# Designing a minibinder for a bacterial 2'-5' RNA ligase

The target is a bacterial 2'-5' RNA ligase, possibly a single domain of it.

Target sequence: MRKLLNELRNDLSLICPTHIQRPEEVFFPHITLVPEQSLYGVPWGPRIACISIKLWSRYAGTLEILRLGYEVEQRLYAFSPFSLKLMESSLHLLKDERTRLYKLRLKALLPGRNV

Starting binder: MKPGKVLQKFSLIAESGKRFSVIVSDNEEDEDEYVVTMKDKELTLVFPIQKKYLGLMIKSGLILKIWNEFEN

A model of the two together, with the target as the first chain:
Amino acid sequence: MRKLLNELRNDLSLICPTHIQRPEEVFFPHITLVPEQSLYGVPWGPRIACISIKLWSRYAGTLEILRLGYEVEQRLYAFSPFSLKLMESSLHLLKDERTRLYKLRLKALLPGRNV
Amino acid sequence: MKPGKVLQKFSLIAESGKRFSVIVSDNEEDEDEYVVTMKDKELTLVFPIQKKYLGLMIKSGLILKIWNEFEN
């Protein structure tokens, strides 16, 4: 999990600031990576884990978040160190009516815990 | 991980009915591991496995379960 999150952070940082742990002060746009509960695995072998990618925008309208969302998807498609599959994506306008969230849920094929 | 010499190759039938290849190679970066490659025309999955667990992995149906989760 840690290696996957670091590789994703490094790659997605080319689009905009990307964080595994949200800092006290953030600027928009930015990306946060959230590890989720594993779907399947065995202690001695590979496992399937879930990750959420959250893209945050405060641009007035949808142009910024749609453009950045497309760029994220293109990089995920080309991502080579780990096998990834996009499970779902969704666009939300938050209750403050200023912040937009583009959320992508992925599954990843991870090596065993010895790595 | 870095796939080396191919040691075994066989195929399985996915839940979709499609055939995919399974290739077992040495790991040039870790002599205690094999590299397992699972592929068809559209999908390639690669992961390392400790050599002592290769037989268990094959018998357990783990390869097929992983493939079915990622296919389509």

Every structure and binding outcome here is computed rather than measured.

## Candidate 1: L62W, N72W

In the binder's second helix, Leu62 touches target Tyr40, Trp44 and Pro46, while the binder's terminal Asn72 makes a backbone hydrogen bond to target Lys85. Do tryptophans here improve on the starting design, our incumbent?

Prediction: No, they make a poorer binder. Trp62 adds target Val42, but Trp72 touches Lys85 without the hydrogen bond, and binder Lys65 leaves Tyr40. The bulky rings may disturb the fit.

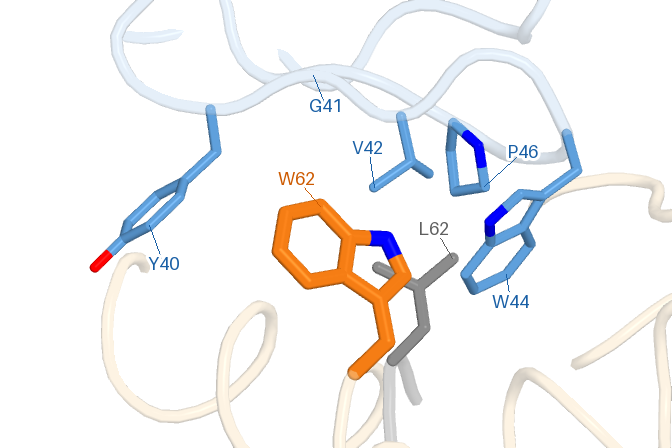
L62W, with the old side chain gray, the new one orange, and target residues including Tyr40, Val42 and Trp44 blue. The close-ups each come from a single predicted structure, whose polar contacts are dashed; a bond that most other predictions lack is treated as absent in the text.

## Candidate 2: M57W, E69W, N72M

Binder Met57, in the first helix, touches target Trp44. Binder Glu69, in the second, touches target Ile48 and forms a salt bridge and backbone hydrogen bond with target Lys107. Does replacing both, along with Asn72, enhance binding?

Prediction: No, it greatly reduces binding. The candidate cannot be placed reliably on the target, and no single substitution can be blamed.

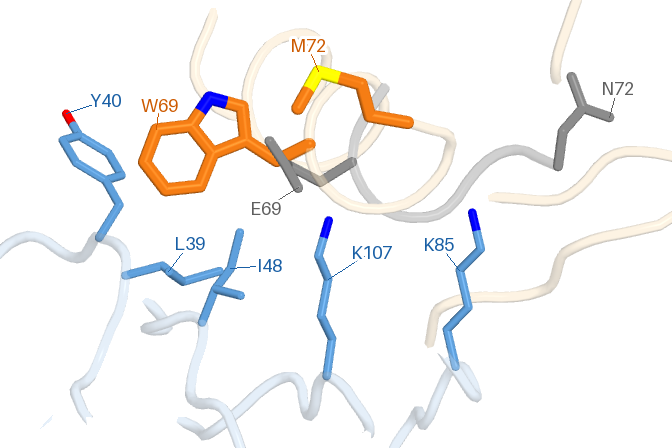
E69W and N72M with target Ile48, Lys85 and Lys107.

## Candidate 3: Q50N, E69W

Binder Gln50, in the fourth strand, grazes target Asn114. Does binding get better or worse when it shortens and Glu69 becomes tryptophan?

Prediction: Most likely neither, so the incumbent stays. Asn50 makes no lasting contact. Trp69 retains Ile48 and the backbone bond, suggesting that the salt bridge is dispensable. Target Lys85 gains contact with binder Leu43 but loses its bond to Asn72.

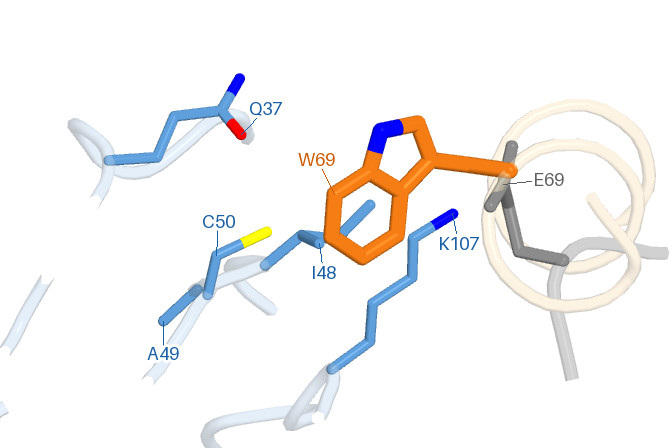
E69W with target Ile48 and Lys107.

## Candidate 4: Y53W, F70Y, N72A

The binder's first-helix Tyr53 meets target Trp44, and its second-helix Phe70 lies against target Ile48, Lys85, Lys107, Ala108 and Leu109. Would enlarging both and trimming Asn72 give a stronger or weaker binder?

Prediction: Weaker, it seems. Yet Trp53 adds target Val115, Ala72 keeps its backbone bond, and Tyr70 adds hydrogen bonds to target Ser83, Lys85, Ala108 and Leu109. These contacts do not explain the decline.

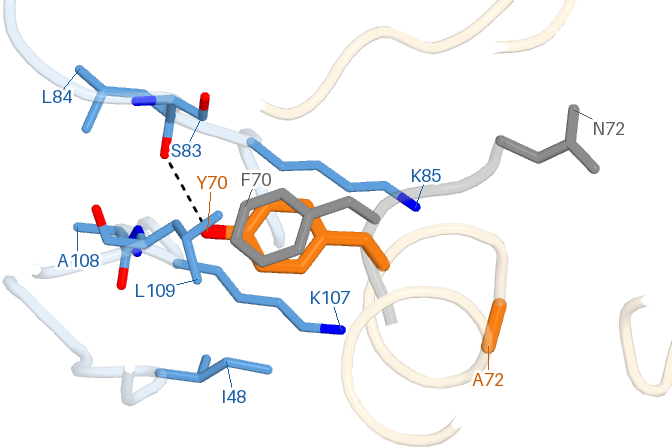
F70Y and N72A with target Ser83, Lys85, Ala108 and Leu109.

## Candidate 5: Y53P, S60W

Binder Tyr53 rests against target Trp44, which Ser60, in the same binder helix, only brushes. Is changing both a downgrade?

Prediction: Yes, a large one, with no dependable bound arrangement. Proline may distort the helix, or the new tryptophan may not fit.

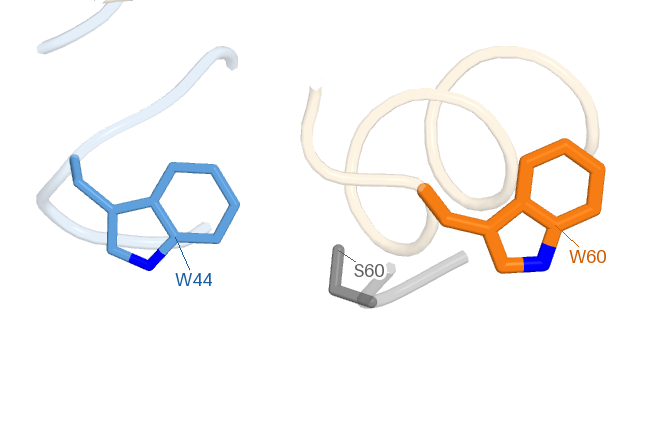
S60W near target Trp44, overlaid on the incumbent's pose.

## Candidate 6: I49H, I66R

The binder's fourth-strand Ile49 touches target Trp44, and its second-helix Ile66 touches target Pro46 and Leu109. True or false: these polar replacements weaken binding?

Prediction: True, it becomes much weaker, and the binder's placement is uncertain. Both sites face nonpolar groups, which probably accommodate polarity or charge poorly.

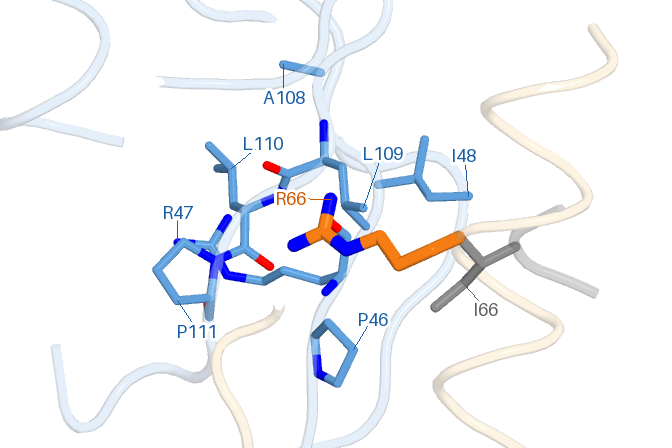
I66R near target Pro46 and Leu109, overlaid on the incumbent's pose.

## Candidate 7: L56I, F70L

The binder's first-helix Leu56 touches target Trp44, while its Phe70 spans the patch around target Ile48. Do isoleucine and leucine make a better binder?

Prediction: No, it is on par, and neither substitution is kept. Ile56 still meets Trp44. Leu70 touches Ile48 and Lys107 and makes a backbone bond to Lys85. Binder Lys65 loses Tyr40, and Glu69 and Asn72 lose their backbone bonds. An aromatic ring at 70 appears optional.

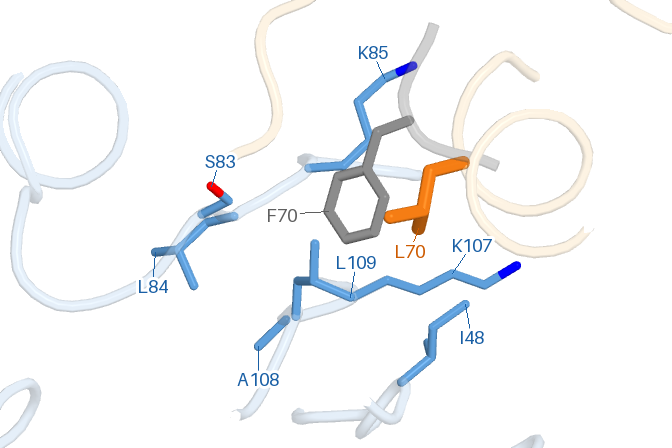
F70L with target Ile48, Lys85 and Lys107.

## Candidate 8: I49M, K65E

Binder Ile49 sits against target Trp44, and the binder's second-helix Lys65 against target Tyr40. Does a flexible methionine plus a charge reversal enhance binding?

Prediction: No, it reduces binding. Met49 only skims Trp44, and Glu65 has no stable target contact. Loosening the hold on either aromatic ring could be responsible.

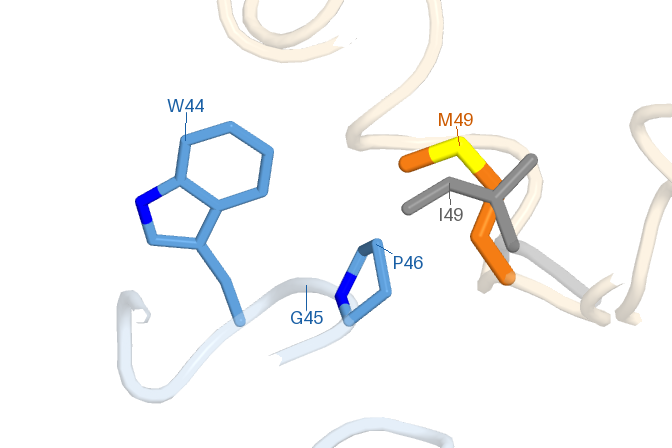
I49M with target Trp44, Gly45 and Pro46.

## Candidate 9: L45F, E69P

The binder's fourth-strand Leu45 lightly touches target Ser83 and Leu109, and its Glu69 bonds with target Lys107. Does binding get better or worse with phenylalanine and proline?

Prediction: Much worse, most likely. No convincing complex emerges. Since position 69 tolerated tryptophan, proline's disruption of the helix is a likelier cause than the lost charge, though Phe45 may contribute.

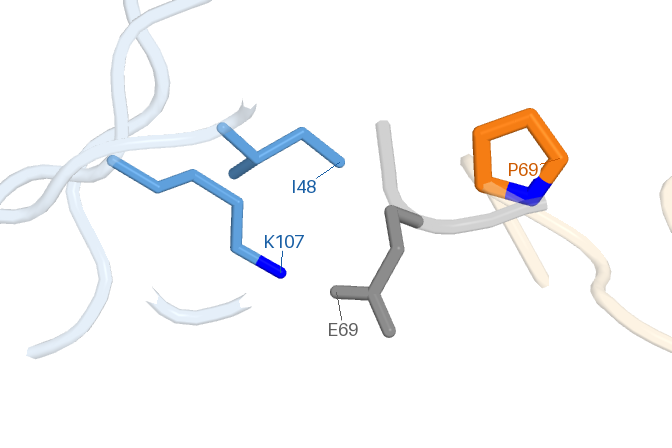
E69P near target Ile48 and Lys107, overlaid on the incumbent's pose.

## Candidate 10: E33D, F70Q

The binder's third-strand Glu33 grazes target Val115, and its Phe70 covers target Ile48 and Leu109. Would a shorter acid and a polar amide bind more strongly or more weakly?

Prediction: Far more weakly, it seems, with no reliable placement. Glutamine is plausibly too polar for this patch, although its effect is not isolated.

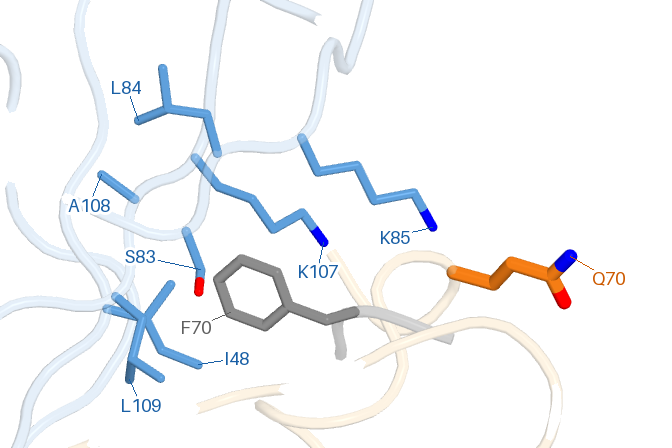
F70Q near target Ile48 and Leu109, overlaid on the incumbent's pose.

## Candidate 11: F47R, I66D

Binder Phe47, in the fourth strand, joins Ile66 against target Pro46 and Leu109. Is putting charges at both positions a downgrade?

Prediction: Yes, a severe one, leaving the bound arrangement unresolved. Burying charges against nonpolar surface probably costs too much, and the binder's own fold may suffer.

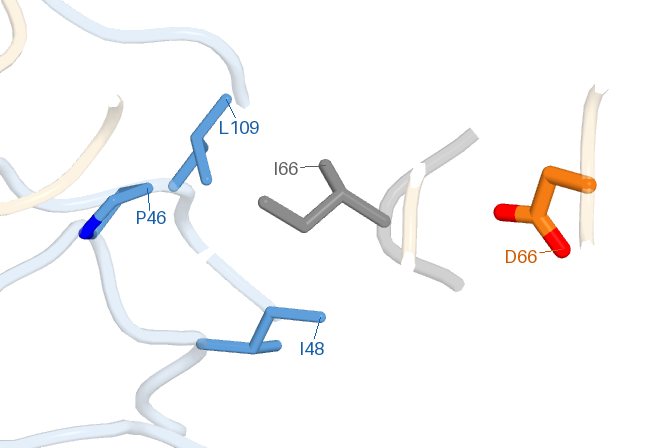
I66D near target Pro46, Ile48 and Leu109, overlaid on the incumbent's pose.

## Candidate 12: F47N, P48Q

Binder Phe47 covers target Pro46 and Leu109, while its neighbour Pro48 meets target Pro111. True or false: replacing both with amides weakens binding?

Prediction: True, and greatly. The binder finds no well-defined position, perhaps because amides cannot replace the rings' hydrophobic contact.

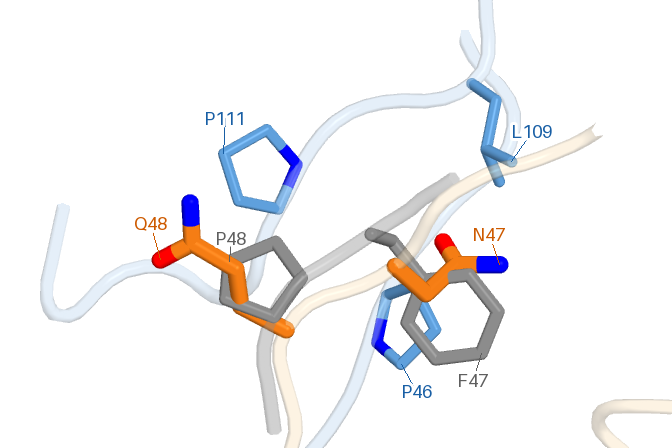
F47N and P48Q near target Pro46, Leu109 and Pro111, overlaid on the incumbent's pose.

## Candidate 13: L56I, L62V

Binder Leu56 and Leu62 both touch target Trp44, and Leu62 also meets target Tyr40 and Pro46. Do beta-branched replacements make a better binder?

Prediction: Yes, and it becomes the incumbent. Those contacts persist, Val62 adds target Val42, and binder Ile66 reaches Tyr40. L56I appeared earlier in a neutral pair, so the smaller valine may be allowing a closer fit, though neither substitution is tested alone.

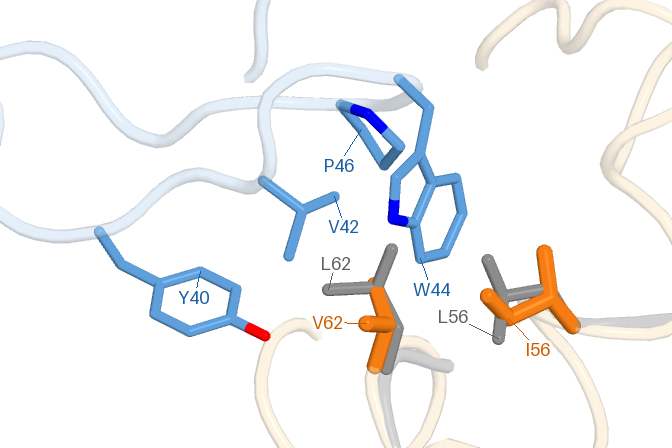
L62V and L56I with target Tyr40, Val42, Trp44 and Pro46.

## Candidate 14: L45S, F70V

Binder Leu45 brushes target Ser83 and Leu109. Binder Phe70 covers its usual patch, now with a backbone bond to target Lys85. Does shrinking both enhance binding?

Prediction: No, it sharply reduces binding, and no trustworthy complex results. Valine may be too short at 70, or serine may destabilize the strand.

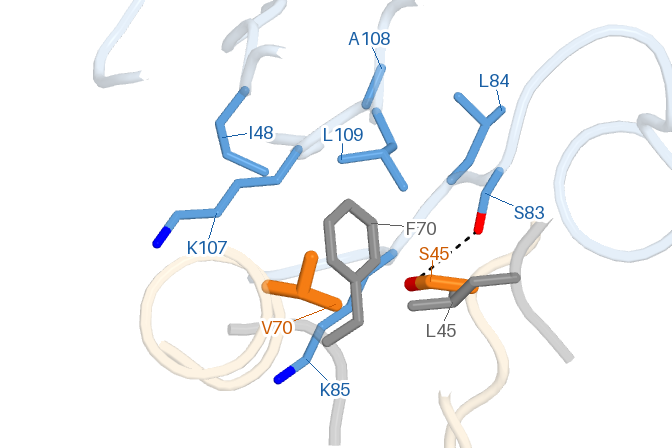
F70V and L45S with target Ile48, Ser83 and Leu109.

## Candidate 15: I56R, M57F, K65Q

Binder Ile56 and Met57 lie against target Trp44, and binder Lys65 against target Tyr40. Does binding get better or worse when all three change?

Prediction: Worse, most likely. Arg56 retains Trp44, Phe57 shifts to target Pro46, Gln65 hydrogen-bonds to Tyr40, and binder Leu45 gains target Leu109. However, binder Ile49 loses Trp44, while Val62 and Ile66 lose Tyr40. Together, those losses may outweigh the gains.

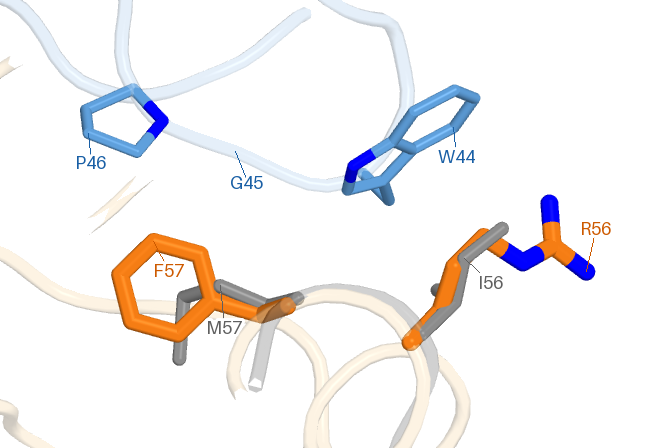
M57F and I56R with target Trp44 and Pro46.

## Candidate 16: S60M, I66R

Binder Ser60 skims target Trp44, and binder Ile66 now touches target Tyr40, Pro46 and Leu109. Would methionine and arginine give a stronger or weaker binder?

Prediction: Much weaker, it seems, with no clear bound position. Every charged replacement at 66 has accompanied a steep decline, suggesting that this site needs a hydrophobic side chain.

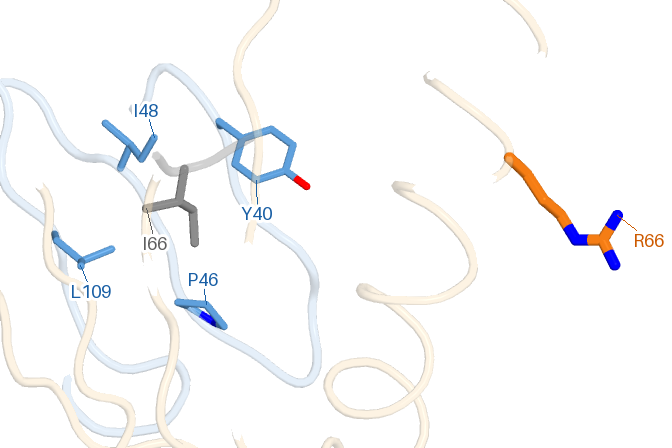
I66R near target Tyr40, Pro46 and Leu109, overlaid on the incumbent's pose.

## Candidate 17: Y53F, F70M

Binder Tyr53 touches target Trp44, and binder Phe70 spans target Ile48, Lys85 and Lys107 through Leu109. Is removing the hydroxyl at 53 and the ring at 70 a downgrade?

Prediction: No, an upgrade, and both substitutions carry forward. Phe53 keeps Trp44. Met70 keeps Ile48, Lys107 and the backbone bond to Lys85. Binder Val46 gains a backbone bond to target Ser83, and Glu69 reaches target Leu39, although Val62 leaves Tyr40. Flexible methionine may let the binder's strand settle closer.

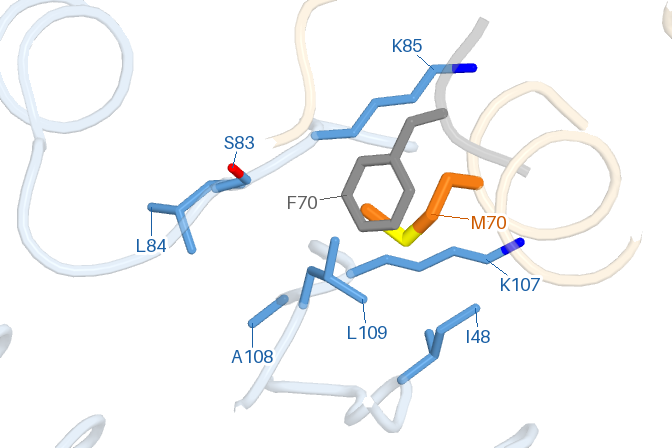
F70M with target Ile48, Ser83, Lys85 and Lys107.

## Candidate 18: E28L, I56K, E69I

Binder Glu28 sits in a loop without lasting target contact. Binder Ile56 touches target Trp44, and binder Glu69 touches target Leu39 and Ile48 while bonding to Lys107. True or false: these substitutions weaken binding?

Prediction: False, binding strengthens, and all three are kept. Leu28 remains unengaged and Lys56 retains Trp44. Ile69 gives up the salt bridge and Leu39, keeps Ile48 and the backbone bond, and gains target Tyr40. Binder Leu45 settles against target Ser83. Hydrophobic contact may suit 69 better than charge, though the credit cannot be separated.

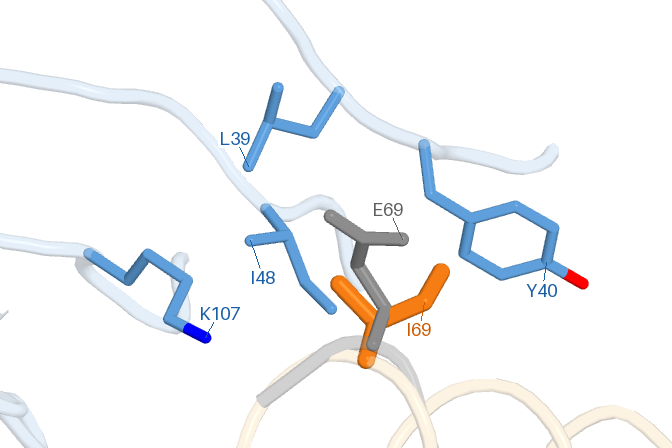
E69I with target Leu39, Tyr40, Ile48 and Lys107.

## The resulting design

Candidate 18 is the best overall, predicted to bind far better than the start through a confidently modelled interface. It carries E28L, Y53F, L56K, L62V, E69I and F70M.

Final binder: MKPGKVLQKFSLIAESGKRFSVIVSDNLEDEDEYVVTMKDKELTLVFPIQKKFLGKMIKSGVILKIWNIMEN

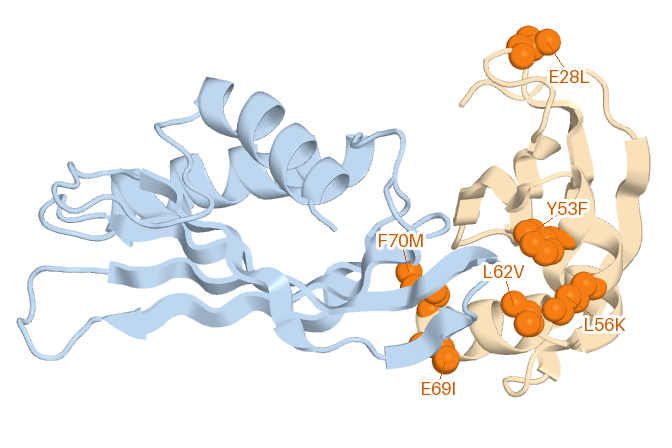
The final complex, with the target pale blue, the binder pale orange, and side chains changed from the start as orange spheres.

## What this target wants

The predictions favor hydrophobic coverage of the target's strands, though every lesson comes from combined substitutions. Binder Phe47 and Ile66 cover target Pro46 and Leu109, and binder Pro48 meets target Pro111. Target Trp44 is surrounded by binder Ile49, Phe53, Met57, a compact Val62, and position 56, which accepts leucine, isoleucine or lysine. Binder Lys65, Ile66 and Ile69 engage target Tyr40.

Near target Ile48, the predictions favor a sizeable nonpolar residue at binder position 70, such as methionine, leucine or phenylalanine. Backbone hydrogen bonds to target Ser83, Lys85 and Lys107 complete the interface, with no apparent need for a salt bridge.

They disfavor charged or polar replacements at binder positions 47, 49 and 66, glutamine or valine at 70, extra bulk at 62, and proline in either helix.